# Side-chain replacements in a nanobody against a DUF3887 protein

The target, a DUF3887 domain-containing protein from Bacillaceae (possibly a single domain of it): MLLLLLSACGGTKVDEETSEKMIQQAEGVVQLLNDQQYEELVETFDSTLKKELTEERLKEIEPILEESGDLEKFEKSSVEEKDGHYIVVLVAKHANDQRIFTVTINKSNQVSGLFVK

The starting nanobody: QVQLVESGGGSVQAGGSLRLSCAASGSTSSIKTMGWFRQAPGKEREGVAALSVRSGSGYYADSVKGRFTVSLDNAKNTVYLQMNSLKPEDTALYYCAATNGVVFGTFPDDLYDYWGQGTQVTVSA

A model of the two together, with the target as the first chain:
Amino acid sequence: MLLLLLSACGGTKVDEETSEKMIQQAEGVVQLLNDQQYEELVETFDSTLKKELTEERLKEIEPILEESGDLEKFEKSSVEEKDGHYIVVLVAKHANDQRIFTVTINKSNQVSGLFVK
Amino acid sequence: QVQLVESGGGSVQAGGSLRLSCAASGSTSSIKTMGWFRQAPGKEREGVAALSVRSGSGYYADSVKGRFTVSLDNAKNTVYLQMNSLKPEDTALYYCAATNGVVFGTFPDDLYDYWGQGTQVTVSA
Repeated sequence: MLLLLLSACGGTKVDEETSEKMIQQAEGVVQLLNDQQYEELVETFDSTLKKELTEERLKEIEPILEESGDLEKFEKSSVEEKDGHYIVVLVAKHANDQRIFTVTINKSNQVSGLFVK
Repeated sequence: QVQLVESGGGSVQAGGSLRLSCAASGSTSSIKTMGWFRQAPGKEREGVAALSVRSGSGYYADSVKGRFTVSLDNAKNTVYLQMNSLKPEDTALYYCAATNGVVFGTFPDDLYDYWGQGTQVTVSA
């Protein structure tokens, strides 16, 4: 079952080549987050997000992420373009639960936002 | 099962200040992020600020950074938006929003689960 969370409203469809690139980038970001490789993760951020989402603040979500267990695979993905950003939604299977990650990426390929549910 | 009620909107001259309040009620213990959005006439709704409930840390859109401050009173389950140095461009209907997810940066509004009815802010030149 294909996840099309944002395809009905708001965003513009992105070509397949760009979508694959953005999905791969977002998957890498989520892998860094789940592996707690915060120095590398912060290097992917734009300047605004670097100031707001420091390593200290990333530690605040460790208990939340750890409850789901290890990341096993990405099951579904979608990409939209909205307001000059790519919005990548990833449905991830963890050992104990399913998570939804949304990674926003600017036109300079820097992460500008991160959402975990 | 969560209700959000905004207050504190009104009219002010450019350079003035207003403080918006958002009182949360209902099943609020699961809320991890509260945010402020605004919609000006003829424009799409945009994120203004977001606050982590756990840490109290705020995140801001570039257009308001340095002028607006988001804060939380845990005892009252109330989030505030202090708006200083207001400009006519800040005129909009301001919404409080909340989600059970952790949000960093300003995100599209469809990631937020609960919404208030909005409070109008009007800034005269």

The site combined a helical surface, including target Leu53, Ile61 and Ile64, with neighbouring strands. The binder's CDR3 ran along the strand carrying target Leu114 to Lys117, while CDR2 faced target Glu52, Arg57 and Glu60. Numbering is sequential along each chain and follows no antibody scheme.

Binding was never measured; all structures and outcomes here were computed predictions. Each candidate was built on the best design so far, the working design, and compared with it.

## p.Gly101Trp

Following p.Gly101Trp, the target was predicted to be bound far less well. Binder Gly101, in CDR3, had only brushed target Phe115, Val116 and Lys117. With tryptophan there, the complex could not be placed reliably, perhaps because the indole had no room beside the strand. Glycine stayed.

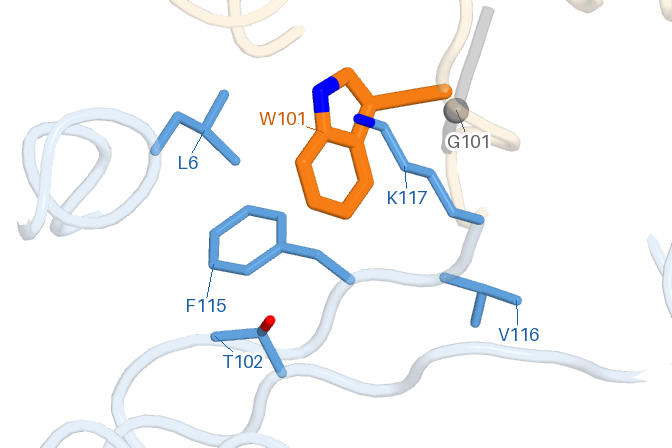
Close-up of p.Gly101Trp near target Phe115, Val116 and Lys117, with the old side chain gray, the new one orange and target residues blue. Here and below, any dashes link polar atoms that lie close in one sampled model; the text counts only contacts that most of the models share.

## p.Phe107Ile

Setting p.Phe107Ile against the working design, the predicted advantage went to the candidate, which was carried forward. The CDR3 phenylalanine had made no consistent contact, whereas isoleucine lay against target Gly113 and Phe115. Binder Thr106 gained backbone hydrogen bonds to target Thr104 and Ser112, although binder Lys65 lost its salt bridge to target Glu52. The smaller, branched side chain probably let the loop settle against the strands.

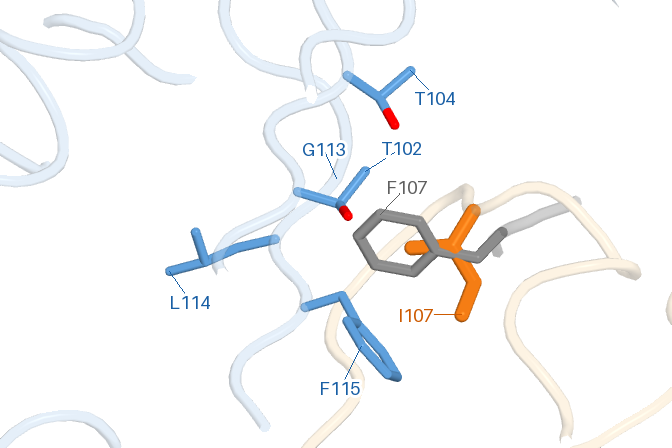
Position 107 in p.Phe107Ile, with target Thr104, Gly113 and Phe115.

## p.Val102Asn + p.Phe104Val + p.Pro108Lys

The combination p.Val102Asn + p.Phe104Val + p.Pro108Lys was predicted to bind far more loosely and was dropped. Binder Val102 had rested on target Ile64, binder Phe104 on target Leu53 and Ile61, and binder Pro108 on target Ile87. No dependable complex emerged. Making these hydrophobic contacts smaller or more polar plausibly explained that, but no single replacement could be blamed.

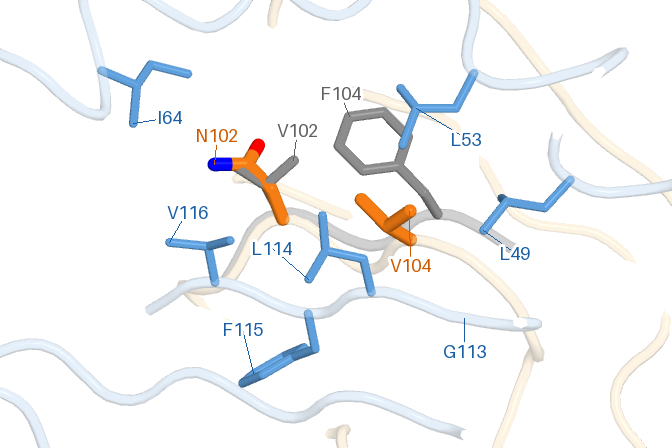
The p.Phe104Val and p.Val102Asn side chains laid onto the earlier design's pose, near target Leu53, Ile64 and Leu114.

## p.Phe104Tyr

The binder bearing p.Phe104Tyr was predicted to engage the target more tightly and became the working design. Tyrosine kept the contact with target Leu53 and the main-chain hydrogen bond to target Leu114, and its ring now lay against Leu114 in place of Ile61. Binder Val102 took up target Ile61, while binder Ser55 and Ser57 gained hydrogen bonds to target Glu60 and Arg57, respectively. A hydroxyl-tipped ring seemed suited to this boundary between hydrophobic and charged surface.

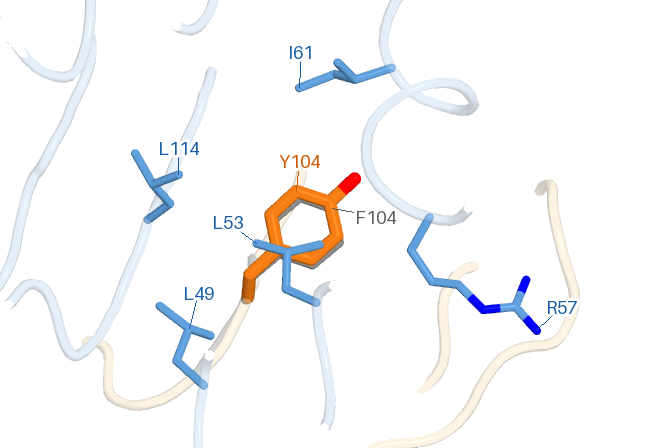
The p.Phe104Tyr replacement among target Leu53, Arg57, Ile61 and Leu114.

## p.Asn100Met + p.Val103Ser + p.Leu111Met

When p.Asn100Met + p.Val103Ser + p.Leu111Met was modelled, it appeared to impair binding severely and was set aside. Binder residue 100 lost its slight contact with target Lys117, and Ser103 only grazed target Phe115, where valine had sat firmly. Binder Met111 preserved leucine's contacts with target Thr102 and Phe115. Binder Asp109 gained a salt bridge to target Lys82, but binder Ser55 lost its bond to target Glu60 and binder Ile107 left target Gly113. The cause could not be isolated.

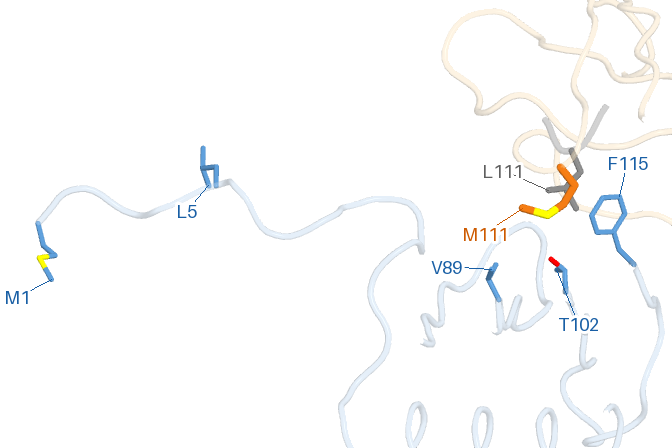
The p.Leu111Met replacement beside target Thr102 and Phe115.

## p.Ser55Arg + p.Gly101Trp + p.Asp113Glu

The p.Ser55Arg + p.Gly101Trp + p.Asp113Glu candidate was expected to associate far less readily and was not kept. Binder Ser55 had hydrogen-bonded to target Glu60, and binder Asp113 had paired with target Lys117. Both replacements offered suitable charges, yet no credible arrangement was found. Trp101 had done the same alone, so little could be learned about its companions.

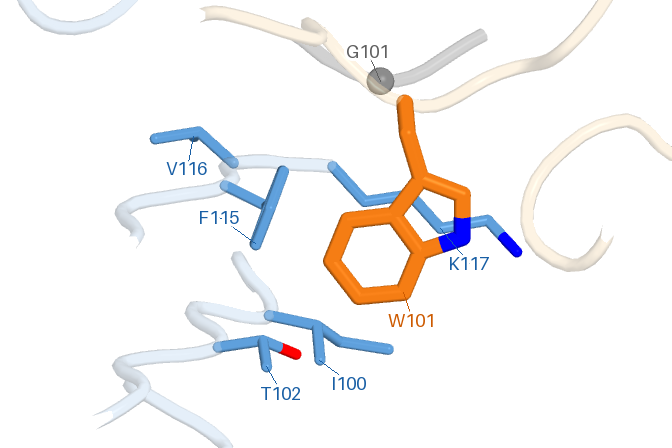
This candidate's p.Gly101Trp replacement, with target Phe115, Val116 and Lys117.

## p.Ser55Thr + p.Ile107Leu

After p.Ser55Thr + p.Ile107Leu, predicted binding was much weaker, and the working design stood. Binder Thr55 touched target Glu60 without serine's hydrogen bond. Binder Leu107 retained target Gly113 and Phe115 but exchanged Leu114 for Thr104. Binder Thr106 lost its backbone bonds, and binder Val102 left target Ile61. Moving a side-chain branch may have shifted CDR3, though the change at 55 could also have contributed.

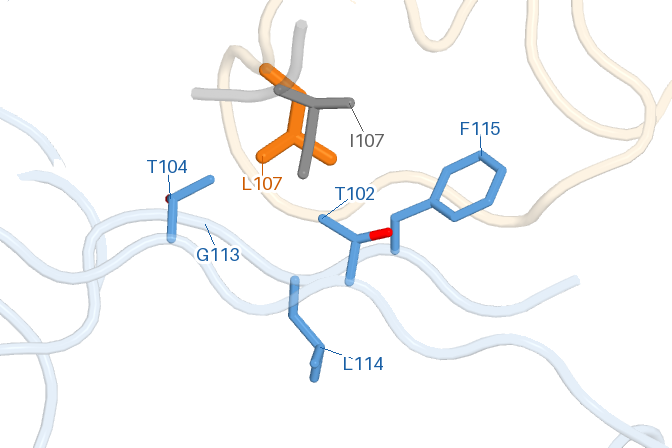
The p.Ile107Leu replacement against target Thr104, Gly113, Leu114 and Phe115.

## p.Ser55Gln + p.Val103Ala + p.Leu111Ile

Between p.Ser55Gln + p.Val103Ala + p.Leu111Ile and the working design, predicted binding was about even, so nothing was adopted. Binder Gln55 turned from target Glu60 to bond with the backbone of target Arg57. Binder Ala103 merely skimmed target Phe115, and binder Ile111 kept Phe115 but lost target Thr102. Binder Tyr104 replaced Val102 against target Ile61, while binder Asp109 paired with target Lys82 and binder Asp110 approached the like-charged target Glu80. Gains and losses may have cancelled; neither Ser55 nor Val103 seemed indispensable.

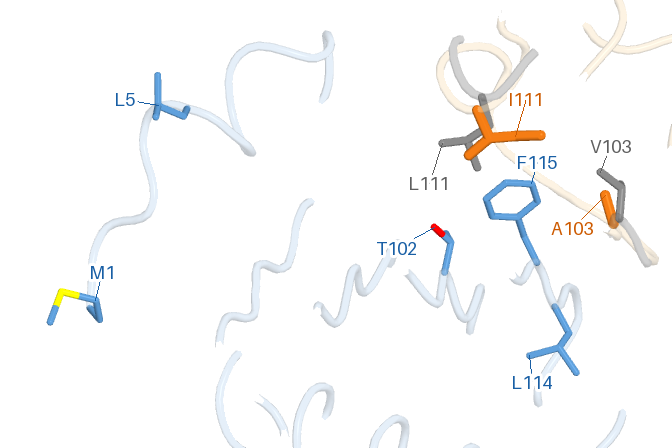
The p.Leu111Ile and p.Val103Ala replacements around target Thr102, Leu114 and Phe115.

## p.Gly101Ser

The replacement p.Gly101Ser was predicted to loosen binding greatly and was discarded. Glycine's light contact with target Phe115 to Lys117 again gave way to an unresolved complex. Since serine is small, tryptophan's bulk was probably not the whole problem. The position might have lacked room for any side chain, or needed a backbone conformation that favours glycine.

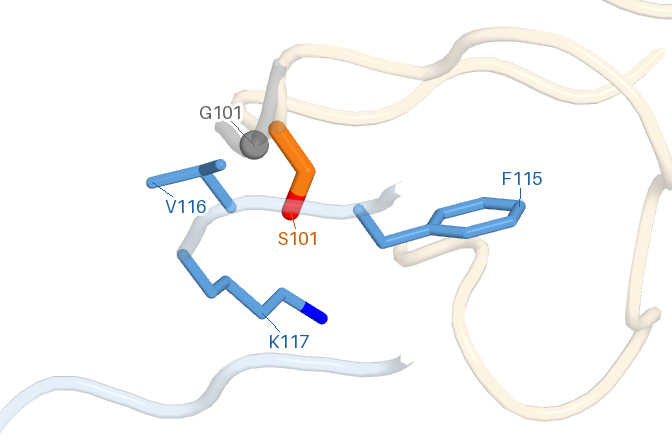
The p.Gly101Ser replacement beside target Phe115, Val116 and Lys117.

## p.Ser52Leu + p.Thr106Phe

With p.Ser52Leu + p.Thr106Phe, the binder was predicted to hold the target more tightly, and both were carried forward. Binder Phe106 kept threonine's backbone bonds to target Thr104 and Ser112 and laid its ring against target His85 and Ser112. In CDR2, Leu52 just reached target Glu60, where serine had made no lasting contact. Binder Ser57 lost its bond to target Arg57, and binder Val102 left target Ile61. The added aromatic surface was the likelier benefit, though it was not tested alone.

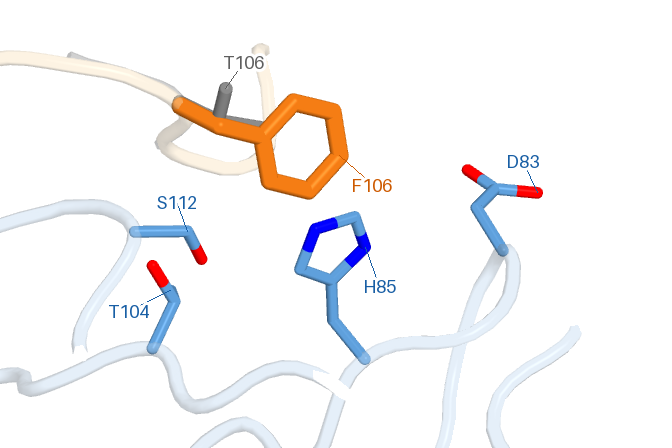
The p.Thr106Phe replacement with target His85, Thr104 and Ser112.

## p.Ser55Pro + p.Gly58Ala

In the model, p.Ser55Pro + p.Gly58Ala weakened binding, and the pair was left behind. Binder Pro55 lay against target Glu60 as serine had, but Ala58 lost glycine's backbone hydrogen bond to target Arg57. New contacts, from binder Tyr59 to target Thr48 and binder Asp109 to target Lys82, did not compensate. Both replacements restrict the backbone, which may have hindered the fit of CDR2.

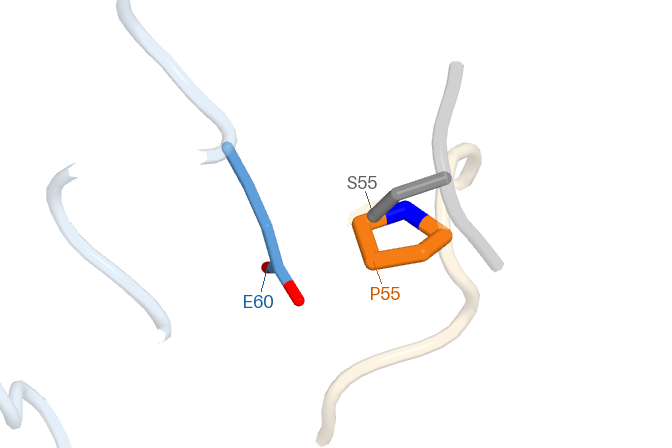
The p.Ser55Pro replacement next to target Glu60.

## p.Gly105Arg

The p.Gly105Arg candidate was predicted to associate much less readily and was not retained. The CDR3 glycine had lightly touched target Leu49, Ser112 and Gly113. Arginine formed a salt bridge with target Asp46, lay along target Thr48 and Leu49, and bonded to the backbone of target Ser112. However, binder Phe106 lost its main-chain bond to Ser112, and binder Ile107 left target Gly113. Accommodating arginine may have disturbed this version of the loop.

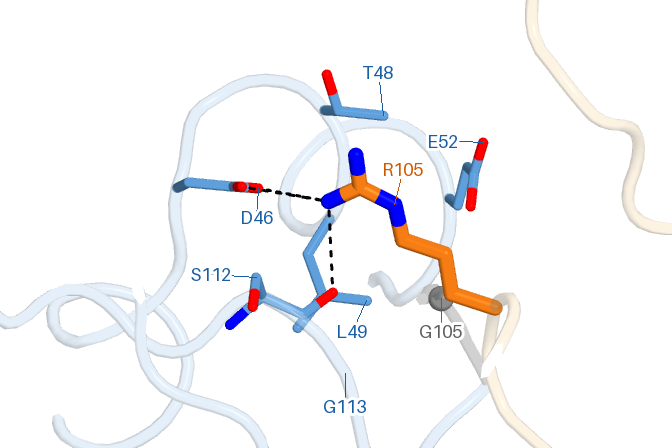
The p.Gly105Arg replacement among target Asp46, Thr48, Leu49 and Ser112.

## p.Ser57Asn + p.Val102Leu + p.Leu111Asn

Following p.Ser57Asn + p.Val102Leu + p.Leu111Asn, the target was expected to be bound better, and this became the working design. Binder Leu102 kept the main-chain bond to target Val116 and extended to target Ile61, which binder Tyr104 also regained. Binder Asn111 stayed against target Phe115 and hydrogen-bonded to target Thr102, now contacted by binder Ile107 too. Binder Asn57 exchanged a bond to target Glu60 for contact with target Arg57. A longer aliphatic chain facing isoleucine and an amide facing threonine both made chemical sense, but their contributions were inseparable.

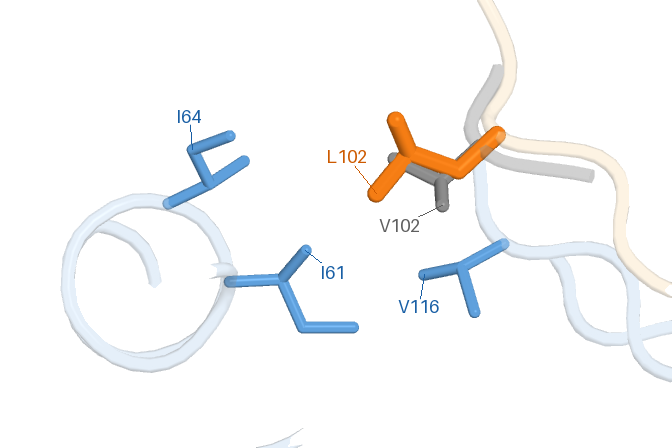
The p.Val102Leu replacement with target Ile61, Ile64 and Val116.

## p.Val53Ala + p.Gly105Arg + p.Pro108Leu

Comparing p.Val53Ala + p.Gly105Arg + p.Pro108Leu with the working design, the prediction favoured the candidate, and all three were kept. Binder residue 53 made no regular contact in either form, and Leu108 rested on target Ile87 as proline had. Binder Arg105 again reached target Asp46, Thr48 and Ser112. Binder Leu102 gained target Ile64, binder Tyr104 hydrogen-bonded to target Glu60, and binder Glu44 no longer sat near the like-charged target Asp83.

Binder Phe106 lost its backbone bonds to target Thr104 and Ser112, so losing the Ser112 bond could not alone explain arginine's earlier result. Removing proline might have freed the loop to accommodate it, but the preceding candidate's replacements were also present.

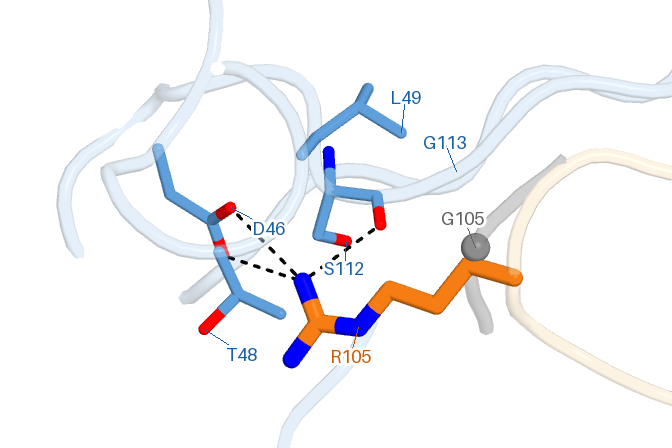
This candidate's p.Gly105Arg replacement, with target Asp46, Thr48 and Ser112.

## p.Leu52Phe

The replacement p.Leu52Phe was predicted to give far looser binding, so leucine remained. It had grazed target Arg57 and Glu60, while phenylalanine grazed only Arg57. Hydrogen bonds from binder Tyr104 to target Glu60 and from binder Asn111 to target Thr102 disappeared. Such slight local contacts hardly explained the large effect; the ring may have displaced CDR3 indirectly.

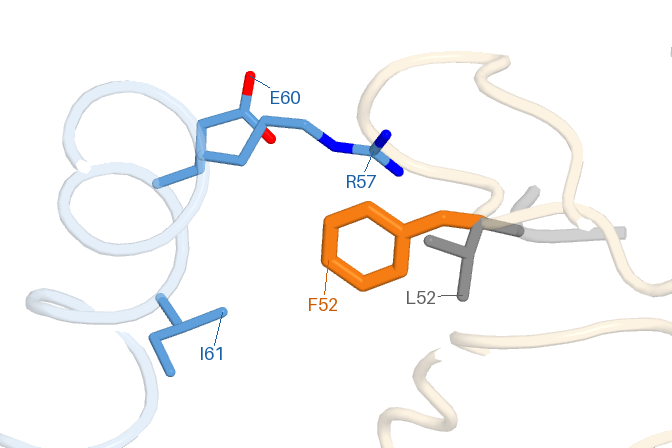
The p.Leu52Phe replacement near target Arg57, Glu60 and Ile61.

## p.Ser55Asp + p.Gly101Arg + p.Tyr104Ala

The binder carrying p.Ser55Asp + p.Gly101Arg + p.Tyr104Ala was predicted to engage far less tightly and was dropped. Its position on the target was left uncertain. Alanine removed the ring that had contacted target Leu53, Ile61 and Leu114, along with the hydroxyl bonded to Glu60. Binder Asp55 put a negative charge near that same glutamate, and Gly101 was again replaced. Any of these could have been harmful.

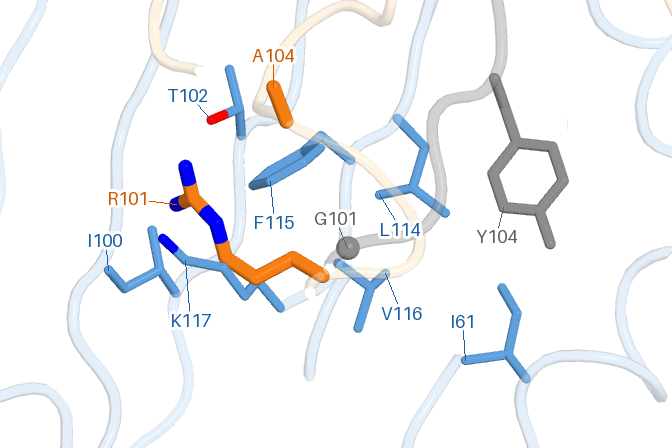
The p.Tyr104Ala and p.Gly101Arg side chains laid onto the earlier design's pose, near target Ile61, Leu114, Phe115 and Lys117.

## p.Thr99Phe

Modelling p.Thr99Phe suggested that it greatly impaired binding, and threonine was retained. This residue, at the start of CDR3, had only skirted target Phe115 and Lys117. With phenylalanine, no trustworthy complex was obtained. The old contacts offered little explanation, although a large ring could have crowded the base of the loop.

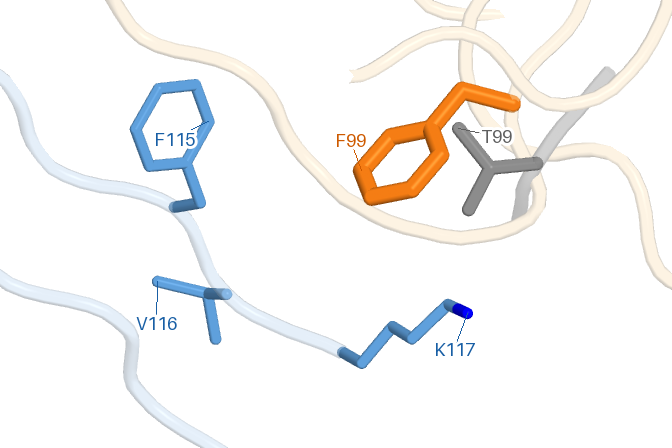
The p.Thr99Phe replacement beside target Phe115, Val116 and Lys117.

## p.Gly101Phe

The p.Gly101Phe candidate was expected to associate far less readily and was not adopted. Where glycine had lain lightly along target Phe115 to Lys117, phenylalanine left the binding mode undetermined. As with serine and tryptophan, this suggested a need for glycine's small size or backbone freedom.

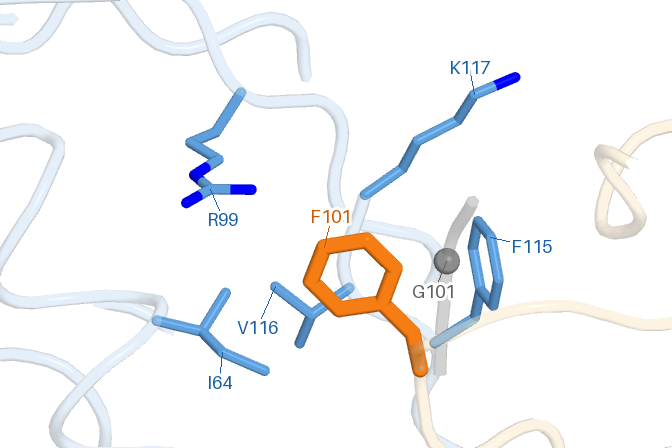
The p.Gly101Phe replacement near target Ile64, Phe115, Val116 and Lys117.

## The resulting design and what the target wanted

The best design carried p.Ser52Leu + p.Val53Ala + p.Ser57Asn + p.Val102Leu + p.Phe104Tyr + p.Gly105Arg + p.Thr106Phe + p.Phe107Ile + p.Pro108Leu + p.Leu111Asn. It was predicted to bind far better than the starting nanobody, with a confidently modelled interface.

Its sequence: QVQLVESGGGSVQAGGSLRLSCAASGSTSSIKTMGWFRQAPGKEREGVAALLARSGNGYYADSVKGRFTVSLDNAKNTVYLQMNSLKPEDTALYYCAATNGLVYRFILDDNYDYWGQGTQVTVSA

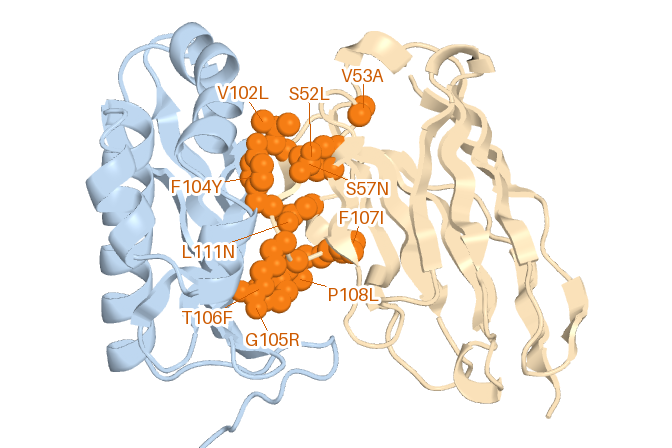
The whole final complex, with the target pale blue, the binder pale orange and side chains that differ from the start as orange spheres.

The predictions favoured a CDR3 that paired with the target's strand, the backbones of binder residues 102 and 104 bonding to target Val116 and Leu114. Binder position 102 suited a leucine reaching target Ile61 and Ile64, and 104 a tyrosine lying against target Leu53, Ile61 and Leu114 while bonding to Glu60. On the strands, the preferred design put an aromatic at binder 106 against target His85 and nonpolar residues at binder 103 and 108 against target Phe115 and Ile87. Isoleucine was favoured over phenylalanine at binder 107, although it was not among the final design's main contacts.

Polar partners completed the modelled interface: binder Asn111 with target Thr102, binder Asp113 with target Lys117, and binder Tyr59 with target Arg57. Arginine at binder 105 paired with target Asp46, but was favoured only alongside other replacements.

The predictions argued against any side chain at binder 101 and against phenylalanine at 52 or 99. Less directly, they discouraged shrinking residue 104 or stiffening CDR2. Throughout, a new salt bridge did not guarantee better predicted binding, and positions with hardly any target contact were among the least tolerant of change.